# Varying an antibody Fv against a Streptomyces helicase associated domain protein

This site on a Streptomyces helicase associated domain protein posed a mixed chemical problem. Arginines, histidines and acidic residues lay beside small hydrophobic patches, so a binder had to cover nonpolar surface while finding partners for the polar groups it buried.

Target sequence: MQLLELFLHRHGRAPTARETLRVDGDTVQIGAWLAKARTKHRADGLPDEHASLVAALFDGDWTNDTAQPVALV

Starting Fv: VH: QVQLQQPGAELVKPGASVKLSCKASGYTFTKHIMNWVKQRPGQGLEWIGNISPLSGSTNYNEKFKRKATLTVDTSSSTAYMQLSSLTSDDSAVYYCVRSEIPAIALRYWGQGTLVTVSA VL: DIVMTQAAPSVSVTPGESVSISCRSSKSVVDSGDIILLYWFLQRPGQSPQLLIYRASDRASGVPDRFSGSGSGTAFTLRISRVEAEDVGVYYCLQGIDLSYTFGAGTKLELK

Structure prediction before any mutation:
């Protein structure tokens, strides 16, 4: 979750499923994580707390692959 | 016209705590990460940590993890840093600094607050 | 932790000429999509630091084109052409690839 926010701040967009994030010497599969979270949510398998935190980062329906992060001013 | 307003100075006693404020204006406070930077007189810059006003998530430089506590008040668009157990080593200028998306760390700097720790 | 090294504590330059300032990182500062999280700042005497360069080579808004950044991986250079009196100050590099950001120690630019 916190690492998704880092990706959004670095790139200004959501990761695609194959994209990664390099941080603290590690490579994080952030795109795969988001894809899994979207799949889990569509199946009602994502805890409400997690779903709410992810939803806060996007304008509109975050489960769409084309969802954009909240508008930047 | 992004502005980060900090008090100019704080005089504090050893062993006490101080809470430094950074009032943001000219942008949507929750959309940008706020950072804090220390500069001792005549010395270089040290990054202390940052906070996301959107999620409340924090990251700290390990050196400052037991010294500084970062918080925000989104209703007043104000970021805070509390410094605890003050010693003379904490005497410095403390800047709040806003990042910008995409990929711009430390874009907009406040004027800094001079903290002087004196008996 | 990533160590940022600016080997020269100071450099001197004649007004109107060019100077380069070096910064090395102990580890790569490159993220996915080849985003280089390397920054340059200038602190003029008595002022807050000012962002000059982000992503190793991109100028921040309002920064003259006589400032340019280059480099890759772990070795980076800030070049200042046609140096003016207002360029005097301390130049810092910063890495932003880790959660804990790290500044170099700074390089002071002086006029001859």
């Amino acid at each position: 979750m916190q690492l998704l926010e880092l990706f959004l701040h670095r790139h200004g967009r959501a990761p695609t499923a194959r994209e990664t994030l390099r941080v603290d010497g590690d490579t994080v599969q952030i795109g795969a994580w988001l894809a899994k979270a979207r799949t889990k949510h569509r199946a009602d398998g994502l805890p409400d707390e997690h779903a709410s935190l992810v939803a806060a980062l996007f304008d509109g329906d975050w489960t769409n692959d084309t969802a954009q992060p909240v508008a930047l001013v | 016209q992004v502005q980060l307003q900090q008090p100019g100075a704080e005089l504090v006693k050893p062993g006490a705590s101080v809470k430094l404020s950074c009032k943001a204006s000219g942008y949507t406070f929750t959309k940008h990460i706020m950072n804090w930077v220390k500069q001792r007189p005549g010395q270089g810059l040290e990054w202390i940590g940052n906070i996301s006003p959107l999620s409340g998530s924090t990251n700290y430089n390990e050196k400052f993890k037991r010294k500084a506590t970062l918080t925000v008040d989104t209703s007043s668009s104000t970021a805070y840093m509390q410094l605890s157990s003050l010693t003379s080593d904490d005497s410095a200028v403390y800047y709040c600094v806003r990042s910008e998306i995409p990929a711009i760390a430390l874009r907009y700097w406040g004027q800094g607050t001079l903290v002087t720790v004196s008996a | 932790d990533i160590v940022m090294t600016q080997a020269a504590p100071s450099v001197s330059v004649t007004p109107g000429e060019s100077v380069s300032i070096s910064c090395r990182s102990s580890k790569s500062v490159v993220d996915s999509g080849d985003i280089i999280l390397l920054y340059w700042f200038l602190q003029r005497p008595g002022q807050s630091p000012q962002l000059l360069i982000y992503r190793a080579s991109d100028r921040a808004s309002g920064v003259p084109d006589r400032f340019s950044g280059s480099g890759s991986g772990t070795a980076f250079t800030l070049r200042i052409s046609r140096v003016e009196a207002e360029d005097v100050g301390v130049y810092y590099c910063l890495q932003g690839i880790d959660l804990s950001y790290t500044f170099g120690a700074g390089t002071k630019l002086e006029l001859k």

Binder residues carry the prefix HC (heavy chain) or LC (light chain), and all others belong to the target. Numbering is sequential along each chain. All structures and outcomes were computed predictions, and none was confirmed by experiment. Each variant was built on, and compared with, the best design so far, called the baseline.

## HC S52L and LC L37F

This variant was predicted to lose affinity and was set aside. In CDR-H2, HC S52 had hydrogen-bonded to E5, whereas leucine could only rest against E5 and L6. In CDR-L1, LC F37 still touched R10. Elsewhere, LC D98 gained a salt bridge to R22, but HC A103 lost its backbone bond to H9. The lost hydrogen bonds may have outweighed the gains, though neither change was tested alone.

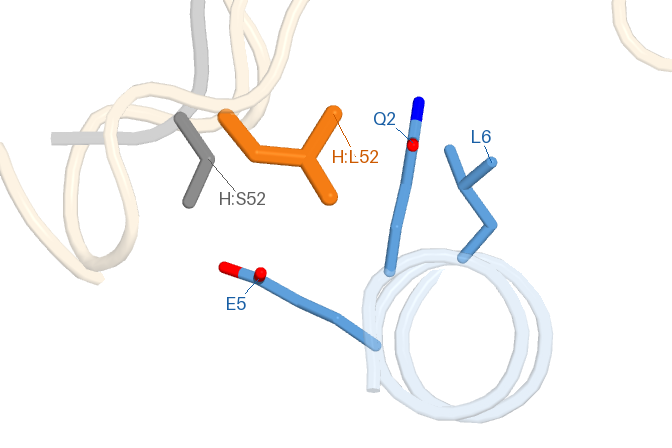
HC S52L near Q2, E5 and L6, with the old side chain gray, the new one orange and target residues blue. Dashes in these pictures mark polar contacts in a single prediction; the text follows the consensus of the predictions, so the two can differ.

## LC L37R

With LC L37R, the complex was expected to be far less stable, and the baseline stood. The leucine had lain against R10, and the variant could not be placed reliably on the target. Bringing a positive charge up to R10 was a likely cause.

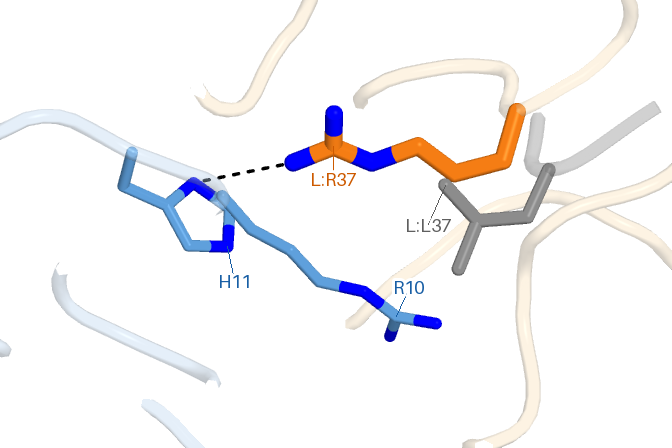
LC L37R beside target R10 and H11.

## HC I33T and HC I101L

Predicted binding strength for this pair was far lower than for the baseline. Both isoleucines, in CDR-H1 and CDR-H3, had pressed against H9. No dependable structure emerged, so it remained an inference that the smaller, polar threonine or the differently branched leucine fitted that histidine poorly.

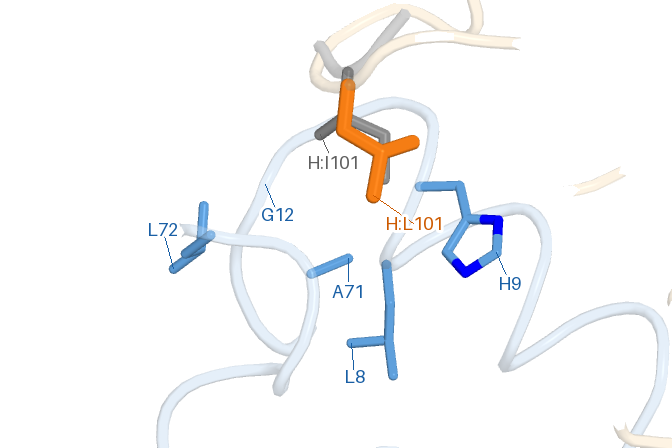
HC I101L with target L8, H9, G12, A71 and L72.

## HC K31L and LC I35L

This variant was predicted to gain affinity and became the baseline. In CDR-H1, HC K31 had touched A71, and leucine reached V70 as well. In CDR-L1, LC I35 had lain against H11, whereas leucine met R10. Either adjustment in packing could have helped, and this comparison did not separate them.

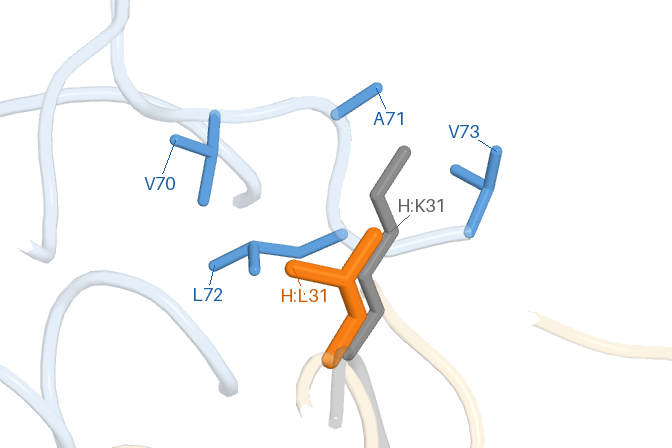
HC K31L with target V70, A71, L72 and V73.

## HC N59P and HC I104A

With these changes, the modelled complex was more stable, and both were carried forward. Proline removed the hydrogen bond from HC N59, in CDR-H2, to Q2. In CDR-H3, HC I104 had made no lasting contact, but alanine bonded backbone to backbone with H9 and touched R10. The smaller side chain may have let the loop settle closer, although the proline could also have contributed. Elsewhere, LC S28 gained hydrogen bonding to R22, while HC P102 lost its packing against H11.

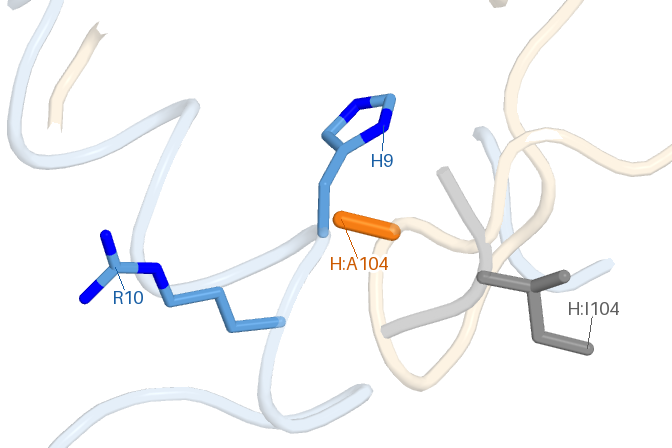
HC I104A beside target H9 and R10.

## LC I97V and LC L99I

Computed binding strength for this pair seemed level with the baseline, which was retained. Both CDR-L3 positions kept their contacts: LC V97 bonded to R10 and touched R22, while LC I99 bonded to D24 and lay against V23 and D24. These hydrogen bonds came from the binder's backbone, which probably explained why similar aliphatic side chains were tolerated.

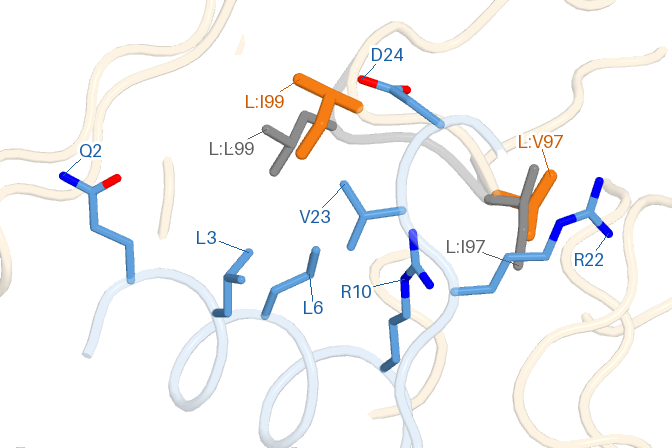
LC I97V and LC L99I with target Q2, L3, L6, R10, R22, V23 and D24.

## HC P53V

The HC P53V variant was predicted to gain affinity and became the baseline. Neither residue at this CDR-H2 position made steady contact with the target. Nearby, HC S55 gained packing against M1 and E5, while HC L54 lost contact with A56. The benefit therefore looked indirect, perhaps because removing the proline ring freed the loop to shift.

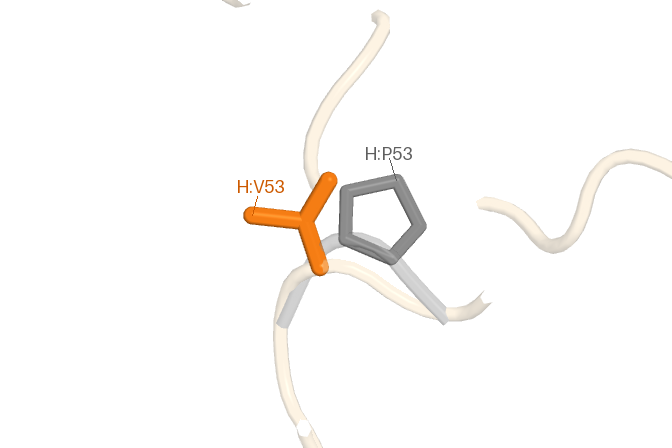
HC P53V, with no target residue close enough to be drawn.

## HC L31K

With HC L31K, the complex was expected to be about as stable as before, and leucine stayed. Lysine touched V70 as leucine had, presumably through its aliphatic stem. This reversal suggested that LC I35L had supplied more of the earlier paired gain, although the baseline had changed since then.

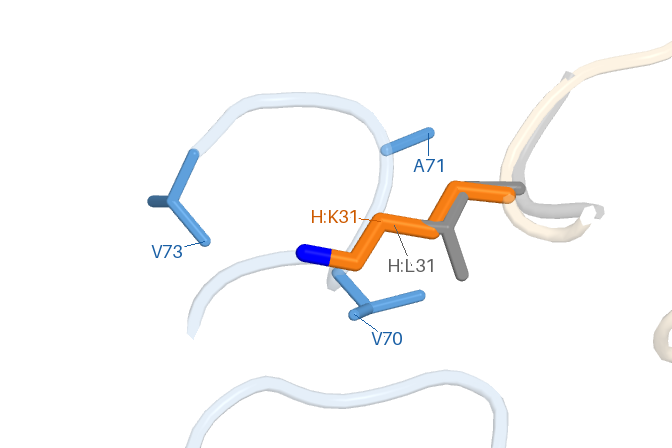
HC L31K beside target V70, A71 and V73.

## LC I97Y and LC D98R

Predicted binding strength for this pair fell far below the baseline. LC I97 had lain against R22 and bonded to R10, while LC D98 had bonded to the backbone of D24 despite their like charges. Arginine might have relieved that repulsion, yet no credible bound arrangement was found. Its charge near R10 and R22, or the bulk of tyrosine, may have disrupted CDR-L3.

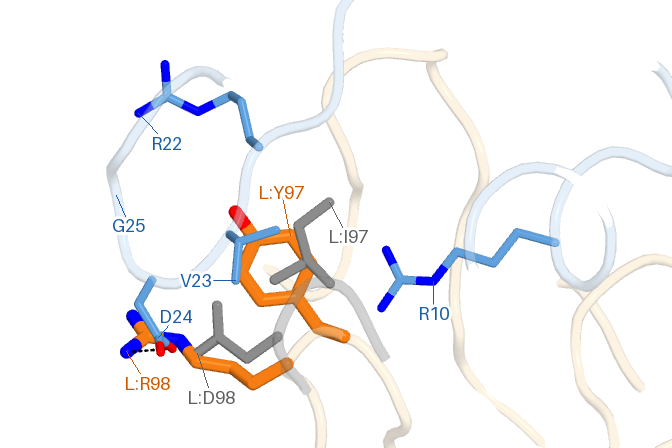
LC I97Y and LC D98R with target R10, R22, V23, D24 and G25.

## LC G96Y and LC I97W

This variant was predicted to lose a great deal of affinity and was dropped. Both original residues had hydrogen-bonded to R10 through their backbones. The new binding geometry was unresolved, but large rings, one replacing a flexible glycine, plausibly crowded the arginine or distorted the loop around it.

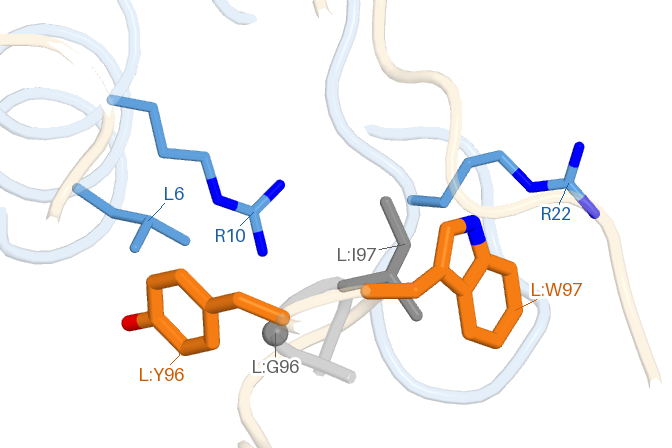
LC G96Y and LC I97W with target L6, R10 and R22.

## LC L35D and LC D98I

With these changes, the modelled complex was far less stable, and neither was kept. LC L35 had by then covered both R10 and H11, and LC D98 had bonded to the D24 backbone. The new contacts could not be established. Aspartate offered R10 an opposite charge but less nonpolar surface, and isoleucine had no side-chain hydrogen bond to offer, so either could have been costly.

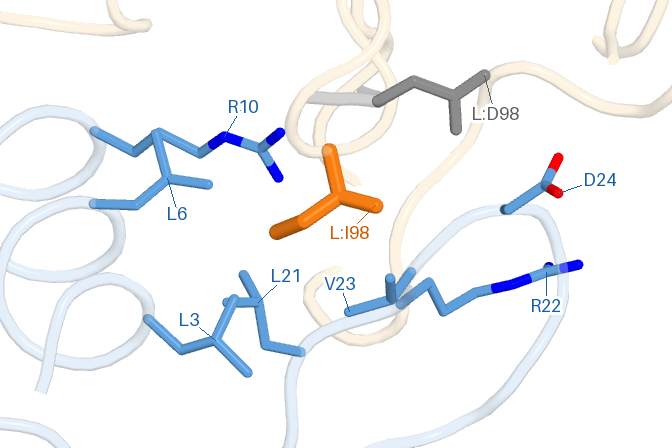
LC D98I with target L3, L6, R10, L21, R22, V23 and D24.

## HC P102L and LC L37Y

Computed binding strength for this pair was far lower than for the baseline. HC P102 had only grazed H9 through G12 and L72, while LC L37 had supported R10. The variant had no trustworthy placement. Proline may have mattered for the shape of CDR-H3, or tyrosine may have been too large beside R10.

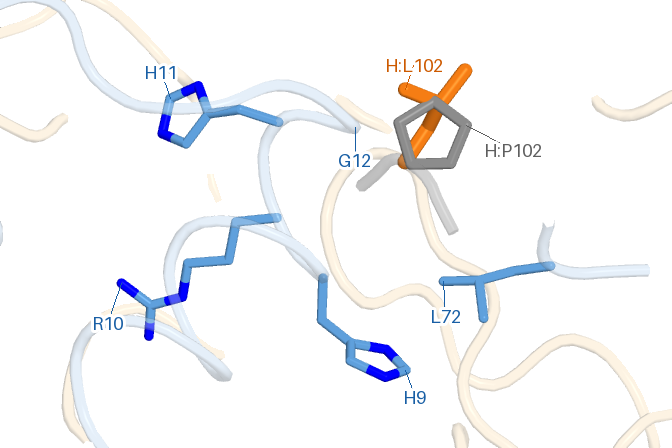
HC P102L with target H9, R10, H11, G12 and L72.

## HC S52H and HC I101H

This variant was predicted to lose much affinity and was discarded. HC H52 gave up the serine's hydrogen bond to E5 and bonded to the Q2 backbone instead. HC I101 had nestled among H9, G12, P69, A71 and L72. Histidine there bonded to the backbones of G12 and L72 but lost the packing against P69, A71 and L72. The new polar contacts apparently did not compensate for what was lost.

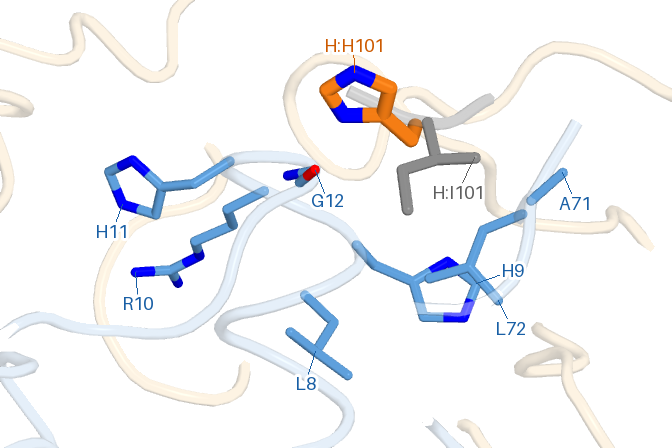
HC I101H with target L8, H9, R10, H11, G12, A71 and L72.

## HC S55I and HC P102L

With this pair, the complex was expected to be far less stable, and the baseline held. HC S55 had touched M1 and hydrogen-bonded to E5, a bond that an isoleucine side chain could not supply. No reliable complex was available to inspect. HC P102L had now appeared in two large losses, but never alone, so its share stayed uncertain.

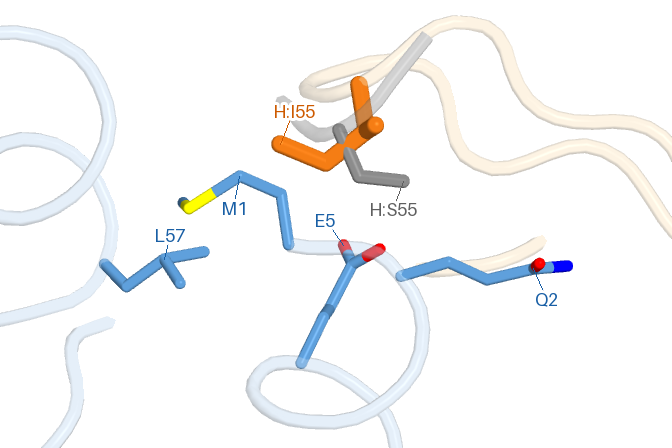
HC S55I with target M1, Q2, E5 and L57.

## LC D31Y and LC D98R

Predicted binding strength for this variant was far below the baseline. In CDR-L1, LC D31 had formed a salt bridge with R10 and hydrogen bonds to H11 and the R22 backbone, while LC D98 had bonded to D24. The variant's position on the target was uncertain. Removing both acids and adding a positive charge probably suited this arginine-bearing surface poorly.

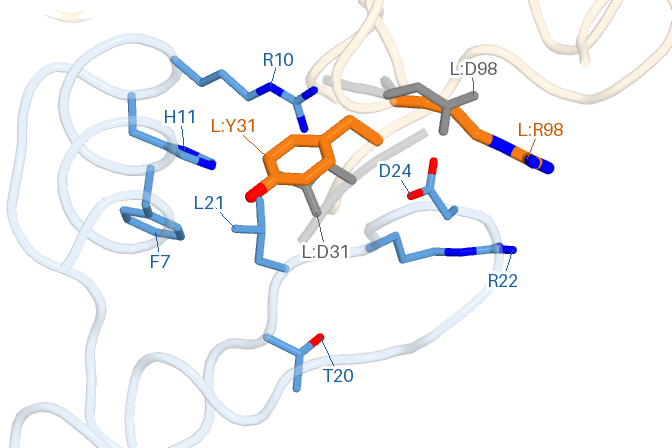
LC D31Y and LC D98R with target F7, R10, H11, T20, L21, R22 and D24.

## The resulting design

The best design combined HC K31L, HC P53V, HC N59P, HC I104A and LC I35L. It was predicted to bind far better than the starting Fv, and its interface was modelled with confidence.

Final Fv: VH: QVQLQQPGAELVKPGASVKLSCKASGYTFTLHIMNWVKQRPGQGLEWIGNISVLSGSTPYNEKFKRKATLTVDTSSSTAYMQLSSLTSDDSAVYYCVRSEIPAAALRYWGQGTLVTVSA VL: DIVMTQAAPSVSVTPGESVSISCRSSKSVVDSGDLILLYWFLQRPGQSPQLLIYRASDRASGVPDRFSGSGSGTAFTLRISRVEAEDVGVYYCLQGIDLSYTFGAGTKLELK

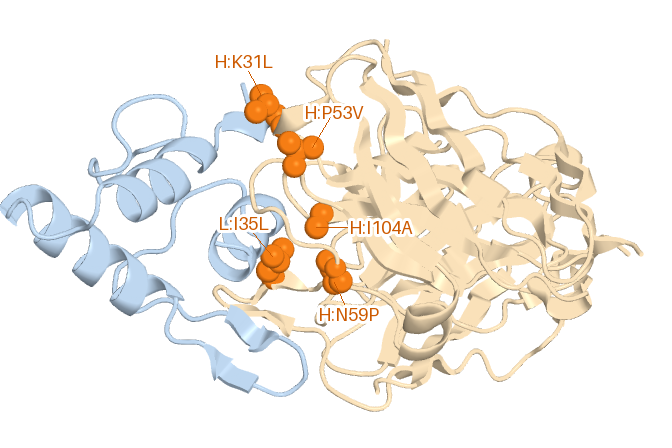
The whole final complex, with the target pale blue, the binder pale orange and side chains that differ from the start as orange spheres.

## What the predictions favored

The predictions favored a binder that surrounded R10 with an acid at LC 31, leucines at LC 35 and LC 37, and backbone hydrogen bonds from LC 96, LC 97 and HC 103. Around H9, they favored isoleucines at HC 33 and HC 101, the latter also reaching P69, A71 and L72, and a small residue at HC 104. Serines at HC 52 and HC 55 suited E5, and valine was preferred to proline at HC 53. Similar aliphatic residues were tolerated at LC 97 and LC 99, as was either leucine or lysine at HC 31.

The clearest thing to avoid was arginine at LC 37, beside R10. Paired changes, which left individual blame uncertain, also argued against aromatic residues at LC 37, LC 96 and LC 97, and against replacing LC D31, LC D98, HC P102 or the serines that bonded to E5.